Mutating an antibody Fv against a Ruegeria SPOR domain-containing protein

The target is a SPOR domain-containing protein from Ruegeria, possibly just one domain of it.

Target sequence: MAETTATAAETTATSNSLSKPFVQVGTFGVEANAKSAAEKIRRNGMDAQVRELKTDDDTVWRVVVGPADSKAQRKAILSDVKDLGFTDAFTASN

Starting Fv (heavy chain HC and light chain LC, each numbered sequentially): VH: QVQLVQSGAEVKKPGASVKVSCKASGYTFTKYTMHWVRQAPGQGLEYMGWIDPEDGDTNYAQKFQGRVTMTRDTSISTVYMEVRRLRSDDTAVYYCATSVEGKDVWGQGTLVTVSS VL: DIVMTQSPSSLSASVGDRVTITCRASQNIIFQLHWYQHEPGKAPKLLIYAANTLQGGVTSRFSGSGSGTDFTLTISTLQPEDFATYYCLQSDKNPHTFGGGTKVDIK

Predicted starting complex, target first:
């Protein structure tokens, strides 16, 4: 609820049948927080990535899981991520 | 632009039920989790739970498990929160809230008064 | 459920004072601690998220610090509009839980 989402995801799913094959866990203003979130997710069996996103005035770090191979896998990931406390997670194109 | 508008104040007797609505506008309703928080008079904020509007999945705080039901109607971008078997200590202002593109958005609150 | 203990439960302060509010979690919540300001009759307002990150549009007089179990909200120079009740919220585990609140009153 309190985590801020900085940007909309861009589409990157050229070889995947899902238009939004990723689950965005959160957007973090501090890189260490993004790395800690990713580590929490990895300890729970999911492959998390930290991706830097620079804007005109700021740098933010997105934590994402994926790409998922199916809607069922994506839903399982999203459910698991929300169960870990990242309740504002959502599906994303990249 | 992003807005959450809640139903009006309610007065109930102990043992009754109340259903509060929260209508969303200005964003993709099904994309973002909706949270419910309440505040009883003279008390602090109390987290109640959340609903995912996409599929209706919910998570309730233990205190409310079995008495609270959250549902949604995607055709009118509305979430409902129902409390059953009301007690006097359920008197509170109930808020819905969401986070949309980095913006924390709250409904105006709904006062529910439970009195015999 | 994770118990969040705020200290103090209330305080009196003057405009211009430095105010420090603490929040202690019953379990390690890493960085997943958020601070809200709440005035009666209004919805809560997010100030600090993820322990130390200032929410957009919030004055830099507010800052947050800490990790693990011990967290602090600091108001560097108290202004008249800062007299409110402040809450911490953890989001590390479901259910999310608020602290008991700290009421900041005018002296």
């Amino acid at each position: 609820m309190a985590e801020t989402t900085a940007t909309a995801a861009e589409t990157t799913a050229t070889s995947n049948s899902l238009s939004k094959p990723f689950v965005q866990v959160g957007t973090f203003g501090v890189e260490a927080n993004a790395k800690s979130a990713a580590e929490k997710i990895r300890r729970n069996g999911m492959d998390a990535q930290v991706r830097e996103l620079k804007t005109d005035d700021d740098t933010v770090w997105r934590v994402v899981v994926g790409p998922a191979d199916s809607k069922a896998q994506r839903k399982a990931i999203l459910s698991d991520v929300k169960d870990l406390g990242f309740t504002d997670a959502f599906t994303a194109s990249n | 632009q992003v807005q959450l508008v809640q139903s009006g104040a309610e007065v109930k007797k102990p043992g009754a039920s109340v259903k509060v609505s929260c209508k969303a506008s200005g964003y993709t309703f099904t994309k973002y989790t909706m949270h419910w928080v309440r505040q009883a008079p003279g008390q602090g904020l109390e987290y109640m739970g959340w609903i995912d509007p996409e599929d209706g999945d919910t998570n309730y705080a233990q205190k409310f498990q079995g008495r609270v039901t959250m549902t949604r109607d995607t055709s009118i971008s509305t979430v409902y929160m129902e409390v059953r078997r009301l007690r006097s200590d359920d008197t509170a202002v109930y808020y819905c809230a969401t986070s949309v593109e980095g913006k924390d958005v709250w409904g105006q609150g709904t006062l529910v008064t439970v009195s015999s | 459920d994770i118990v969040m203990t705020q200290s103090p439960s209330s305080l009196s302060a003057s405009v211009g004072d430095r105010v420090t509010i603490t929040c202690r979690a019953s379990q390690n919540i890493i960085f997943q601690l958020h601070w809200y300001q709440h005035e009666p009759g209004k919805a809560p307002k997010l100030l600090i998220y993820a322990a130390n990150t200032l929410q957009g549009g919030v004055t830099s007089r507010f800052s947050g610090s800490g990790s693990g179990t011990d967290f602090t909200l600091t108001i560097s120079t108290l202004q008249p509009e800062d007299f409110a009740t402040y809450y911490c919220l953890q989001s590390d585990k479901n259910p999310h839980t608020f602290g008991g609140g700290t009421k900041v009153d005018i002296k």

Every structure and binding outcome here is a computed prediction, with no affinity measurements behind it.

1. Is HC Gly102→Ser, in CDR-H3, likely to improve, impair or maintain binding? Result: Likely maintains it. Neither glycine nor serine keeps a steady contact with the target, so the added hydroxyl appears to have no partner. The starting design remains the baseline.

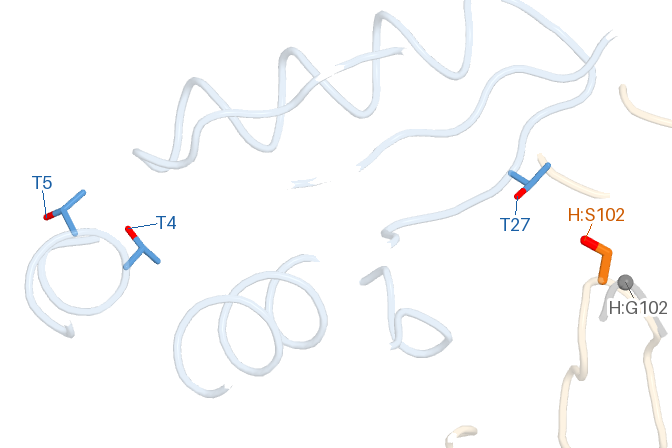
HC Gly102→Ser near target Thr4, Thr5 and Thr27, with the old side chain gray, the new one orange and target residues blue. In every panel, a dashed line is a polar contact in that particular model; the discussion ignores those that don't recur across predictions.

2. What is the binding consequence of HC Tyr32→Glu, in CDR-H1? Result: Sharply reduced binding is predicted. The tyrosine packs against Phe90 on a target strand, while the glutamate variant cannot be placed on the target with confidence. A charged carboxylate is probably a poor substitute for a ring against that aromatic surface. The tyrosine stays.

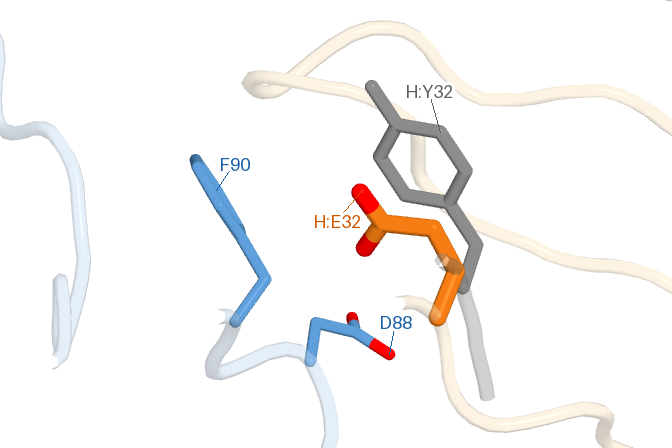
HC Tyr32→Glu with target Asp88 and Phe90.

3. Does HC Asp55→Leu, in CDR-H2, make the binder less effective? Result: No, it is predicted to be about equally effective. The aspartate's salt bridge with target Lys75 gives way to leucine packing on target Lys75 and Leu78, and HC Asp52 gains packing on target Lys82. Nonpolar contact may compensate for the lost charge pair. The baseline is unchanged.

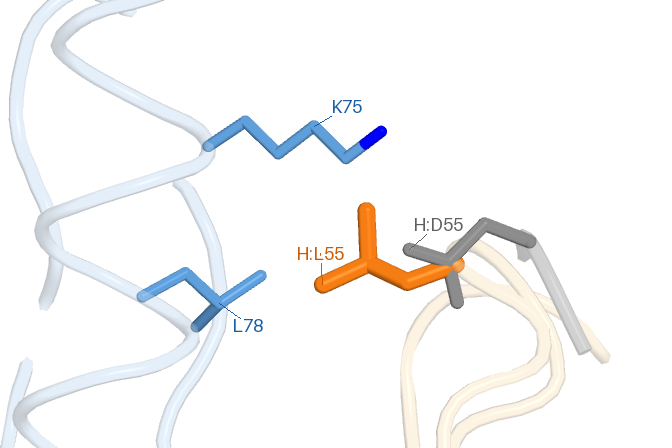
HC Asp55→Leu with target Lys75 and Leu78.

4. Is pairing HC Thr33→Val in CDR-H1 with LC Gln32→Phe in CDR-L1 harmful or helpful? Result: Very harmful, according to the prediction. In the baseline, the threonine hydrogen-bonds to target Lys82 and the backbone of target Thr87. The glutamine hydrogen-bonds to target Lys40 and packs on target Phe86. Neither replacement side chain can make those hydrogen bonds, and no reliable pose emerges. Either mutation could be responsible, and both are dropped.

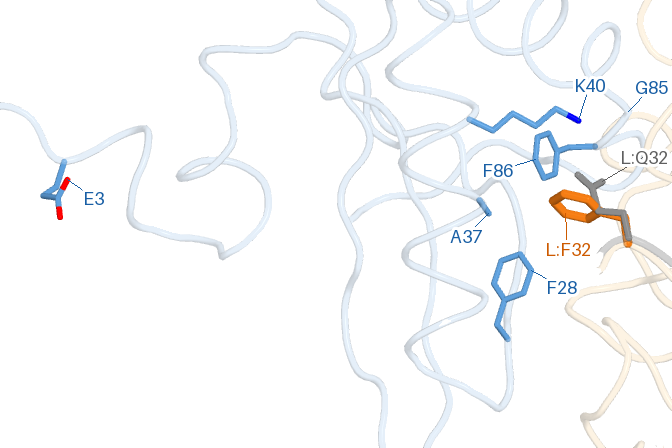
LC Gln32→Phe among target Phe28, Ala37, Lys40 and Phe86.

5. Would HC Gly102→Asn together with LC Gln32→Met hurt how the binder sticks? Result: No, likely no real effect. The asparagine reaches the backbone of target Thr27 with a hydrogen bond that glycine lacks. Methionine keeps the packing on target Phe86 but gives up the bond to target Lys40, while LC Asn52 gains one to target Asn33. Gains and losses may cancel, and the pair is not kept.

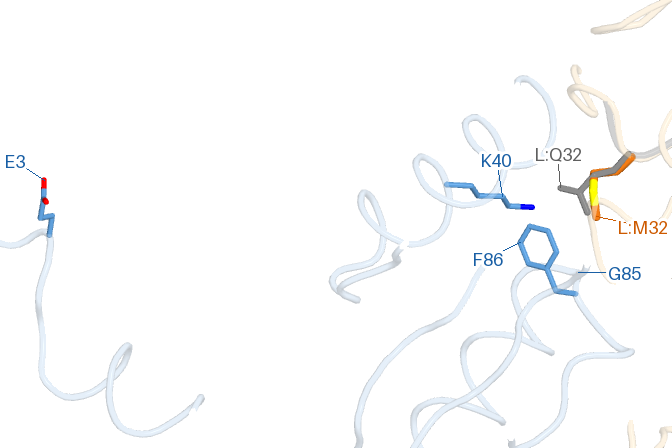
LC Gln32→Met with target Lys40, Gly85 and Phe86.

6. Should we expect HC Thr33→Phe to improve, impair or maintain binding? Result: It likely impairs binding severely. A bulky ring replaces the small polar residue that links target Lys82 and Thr87, and the modelled complex becomes uncertain. Crowding, lost hydrogen bonds or both could explain it. The threonine stays.

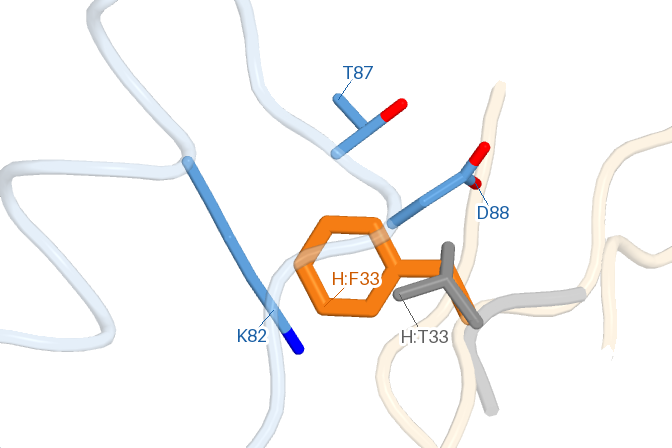
HC Thr33→Phe with target Lys82, Thr87 and Asp88.

7. What does HC Thr33→Gly mean for binding? Result: Greatly reduced binding is expected. Again there is no trustworthy pose, so the baseline stands. Glycine cannot crowd anything, which means bulk alone does not explain this position. The common thread seems to be losing the hydroxyl that threonine holds between target Lys82 and the Thr87 backbone.

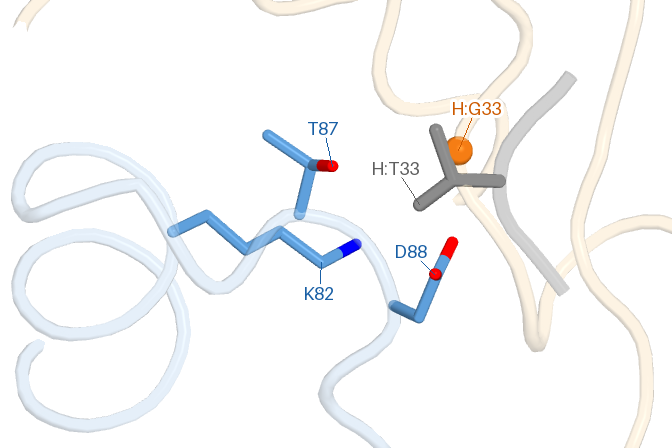
HC Thr33→Gly with target Lys82, Thr87 and Asp88.

8. Does HC Lys31→Asp, in CDR-H1, leave the binder less effective? Result: No, it is predicted to be more effective. The lysine packs on target Phe90, whereas the aspartate only grazes target Lys20, Ala89 and Phe90. Elsewhere, HC Asp52 and HC Glu54 gain salt bridges with target Lys75, and HC Ser99 gains packing on target Asp88. Swapping positive charge for negative near target Lys20 plausibly helps, as may those other contacts. This becomes the baseline.

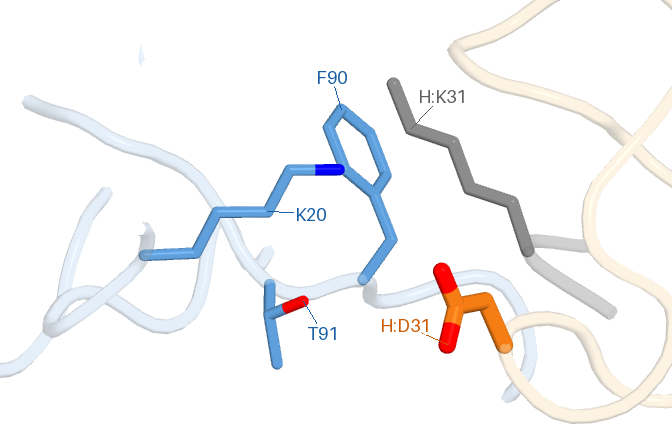
HC Lys31→Asp with target Lys20, Phe90 and Thr91.

9. Is LC Phe31→Lys in CDR-L1, combined with LC Ser91→Arg in CDR-L3, harmful or helpful? Result: Apparently very harmful in the model. The phenylalanine lies against Asn33 and Ser36 on a target helix; lysine packs on and hydrogen-bonds to Asn33 alone. The serine just brushes target Leu84 and Gly85, while arginine forms a salt bridge with target Asp88. LC Gln32 also loses its bond to target Lys40. Reduced packing or two extra positive charges facing a lysine-rich site may outweigh the new bonds. Neither mutation is kept.

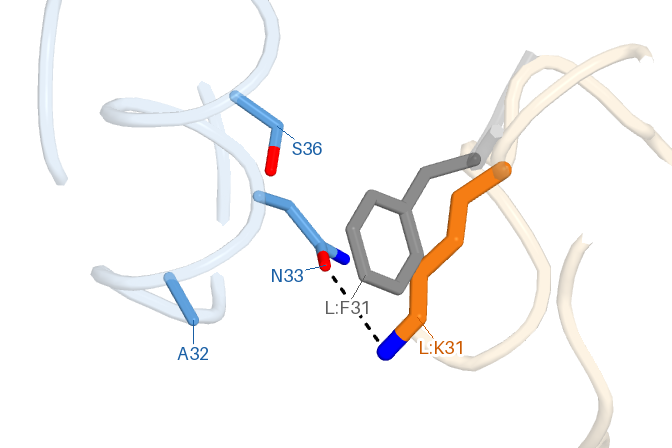
LC Phe31→Lys with target Ala32, Asn33 and Ser36.

10. Would HC Gly102→Asn plus LC Lys93→Ser, in CDR-L3, hurt binding? Result: No, the pair should actually help. Asparagine again adds a hydrogen bond to the backbone of target Thr27, an atom-level partner available along that strand. LC position 93 has no steady target contact as either lysine or serine, and LC Thr53 loses its hydrogen bond and packing with target Gly29. The new bond and the removal of a positive charge are both plausible contributors, but this trial cannot separate them. Both join the baseline.

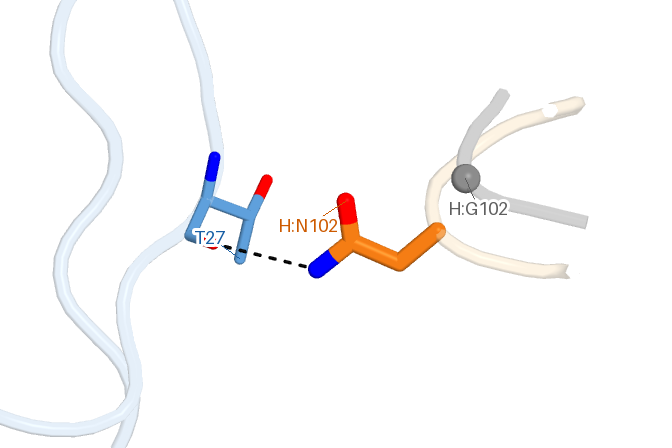
HC Gly102→Asn with target Thr27.

11. Are HC Asp52→Asn in CDR-H2 and LC Thr53→Ala in CDR-L2 together likely to improve, impair or maintain binding? Result: Likely impair it, by a wide margin. The aspartate forms a salt bridge with target Lys82, but neutral asparagine holds no steady contact. The threonine lightly touches target Gly29, Val30 and Asn33, and alanine only Gly29. HC Asn102 also loses its bond to target Thr27. The missing salt bridge is the natural suspect, though it is not tested alone. Both mutations are discarded.

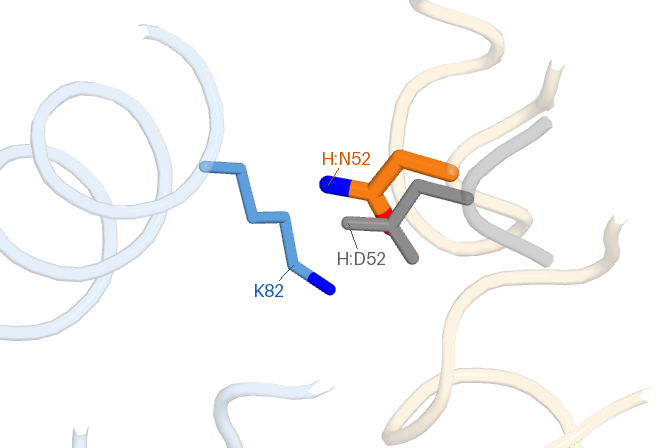
HC Asp52→Asn with target Lys82.

12. What is the consequence of reverting with HC Asp31→Lys and HC Asn102→Gly? Result: Much weaker binding is predicted. In the current baseline, the aspartate forms a salt bridge with target Lys20. Lysine regains packing on target Phe90 but puts like charges side by side, and glycine loses the bond to target Thr27. HC Asp57 ends up close to the like-charged target Asp83. Hydrogen bonds from HC His35 to target Asp88 and from LC Asn94 to the target Lys82 backbone also disappear. This supports keeping the two baseline residues, without showing each one's share.

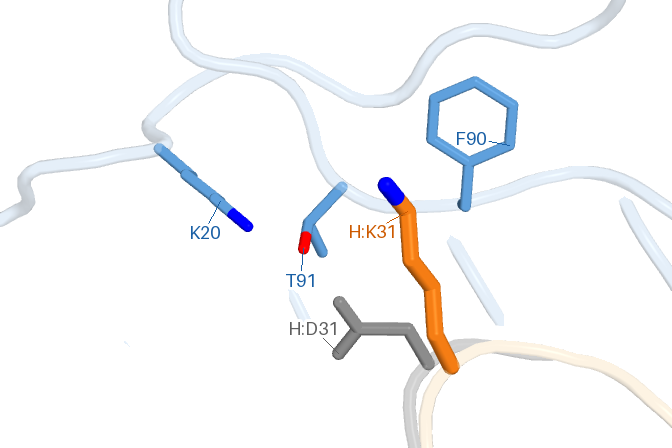
HC Asp31→Lys with target Lys20, Phe90 and Thr91.

13. Does HC Asp57→Arg, in CDR-H2, make the binder less effective? Result: No, the prediction is about the same. The aspartate has no steady target contact, while arginine packs on and hydrogen-bonds to target Ser79. The contacts do not explain why this brings no gain, though it shows that added positive charge can be tolerated here. The baseline keeps aspartate.

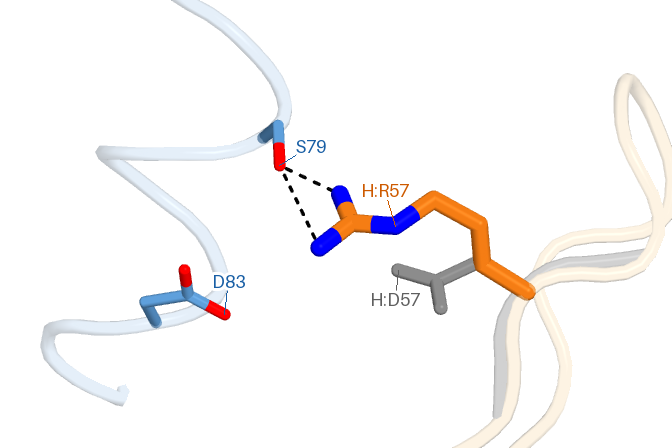
HC Asp57→Arg with target Ser79 and Asp83.

14. Is LC Ala50→Leu, in CDR-L2, harmful or helpful? Result: Harmful, the model suggests. Leucine retains the backbone hydrogen bond to target Asn33 and adds packing on target Phe28. Other contacts rearrange: LC Phe31 gains target Phe86 and LC Gln32 bonds to the target Leu84 backbone, but HC His35 and LC Asn94 lose their hydrogen bonds, and HC Glu101 comes off target Phe90. The larger side chain may nudge the whole interface out of position. Alanine stays.

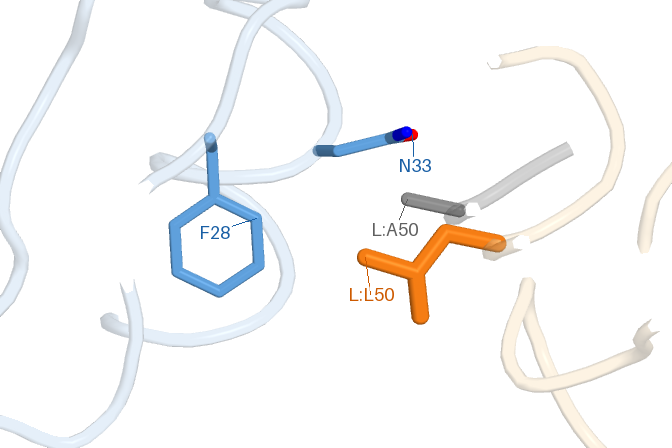
LC Ala50→Leu with target Phe28 and Asn33.

15. Would HC Ser99→Tyr, in CDR-H3, hurt the binder's grip? Result: No, little change is expected. Both residues pack on target Asp88. With tyrosine, HC Glu101 loses its packing on target Phe90 and HC Asn102 its bond to target Thr27, so neither contact looks indispensable. The contacts do not show what makes up for them. The serine is retained.

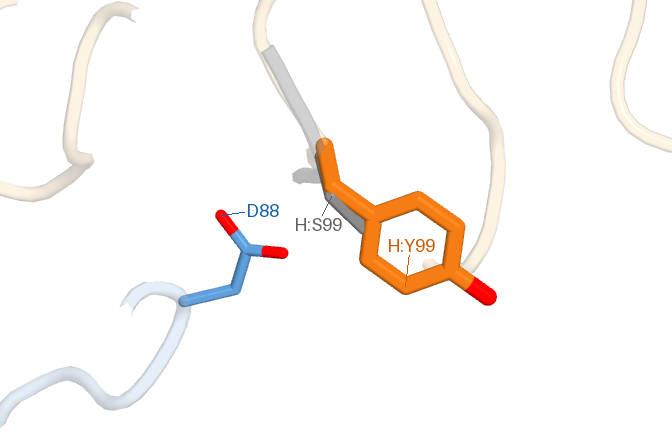
HC Ser99→Tyr with target Asp88.

16. Is HC Thr33→Tyr likely to improve, impair or maintain binding? Result: Likely impairs it, and heavily. Tyrosine packs on target Lys82 and hydrogen-bonds to target Asp83 and the Ser79 backbone, but threonine's bonds to target Lys82 and Thr87 are gone. HC Trp50 loses its packing on those same two residues, and HC His35 its bond to target Asp88, although HC Ser99 gains one there. A hydroxyl apparently needs threonine's short reach to serve this position. The baseline holds.

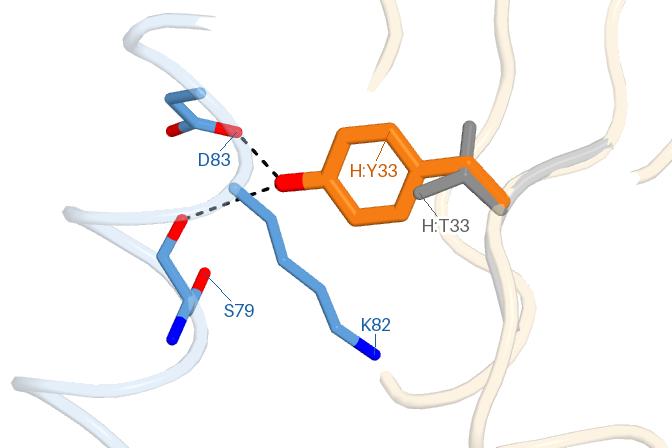
HC Thr33→Tyr with target Ser79, Lys82 and Asp83, the old binder laid onto the new pose.

The best design is the baseline from trial 10, carrying HC Lys31→Asp, HC Gly102→Asn and LC Lys93→Ser. It has a confidently modelled interface and is predicted to bind far better than the start.

Final sequence: VH: QVQLVQSGAEVKKPGASVKVSCKASGYTFTDYTMHWVRQAPGQGLEYMGWIDPEDGDTNYAQKFQGRVTMTRDTSISTVYMEVRRLRSDDTAVYYCATSVENKDVWGQGTLVTVSS VL: DIVMTQSPSSLSASVGDRVTITCRASQNIIFQLHWYQHEPGKAPKLLIYAANTLQGGVTSRFSGSGSGTDFTLTISTLQPEDFATYYCLQSDSNPHTFGGGTKVDIK

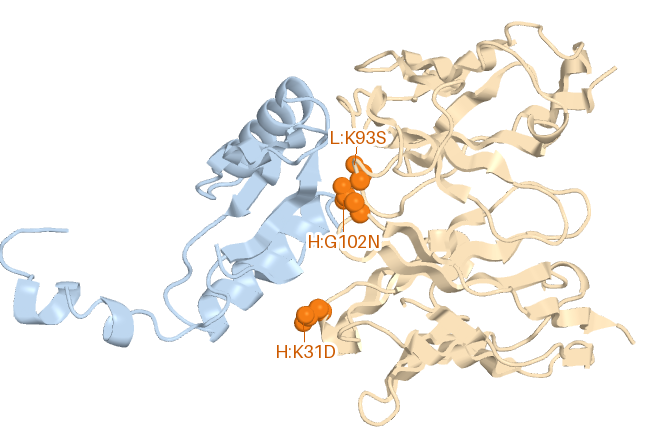
The final complex, with the target pale blue, the binder pale orange and side chains that differ from the start as orange spheres.

So what does this target want? The predictions favor a small, precisely placed hydroxyl at HC Thr33, linking target Lys82 to the Thr87 backbone. Around it, HC Trp50 and LC His96 supply packing, and HC His35 bonds to target Asp88. Aromatic residues appear to suit HC position 32, against target Phe90, and perhaps LC position 31, against the helix bearing target Asn33. A small residue is favored at LC position 50.

The predictions also favor acidic partners for the target's lysines: HC Asp31 for Lys20 and probably HC Asp52 for Lys82. LC Asp92 pairs with target Lys40, though it is never varied, and HC Asp55, facing target Lys75, can give way to leucine. HC Asn102 offers a hydrogen bond to the target Thr27 backbone, with its benefit seen only alongside other mutations.

The changes to avoid are replacing HC Thr33, putting an acid at HC position 32, placing positive charge beside target Lys20, and adding bulk that gains a local contact while disturbing established ones.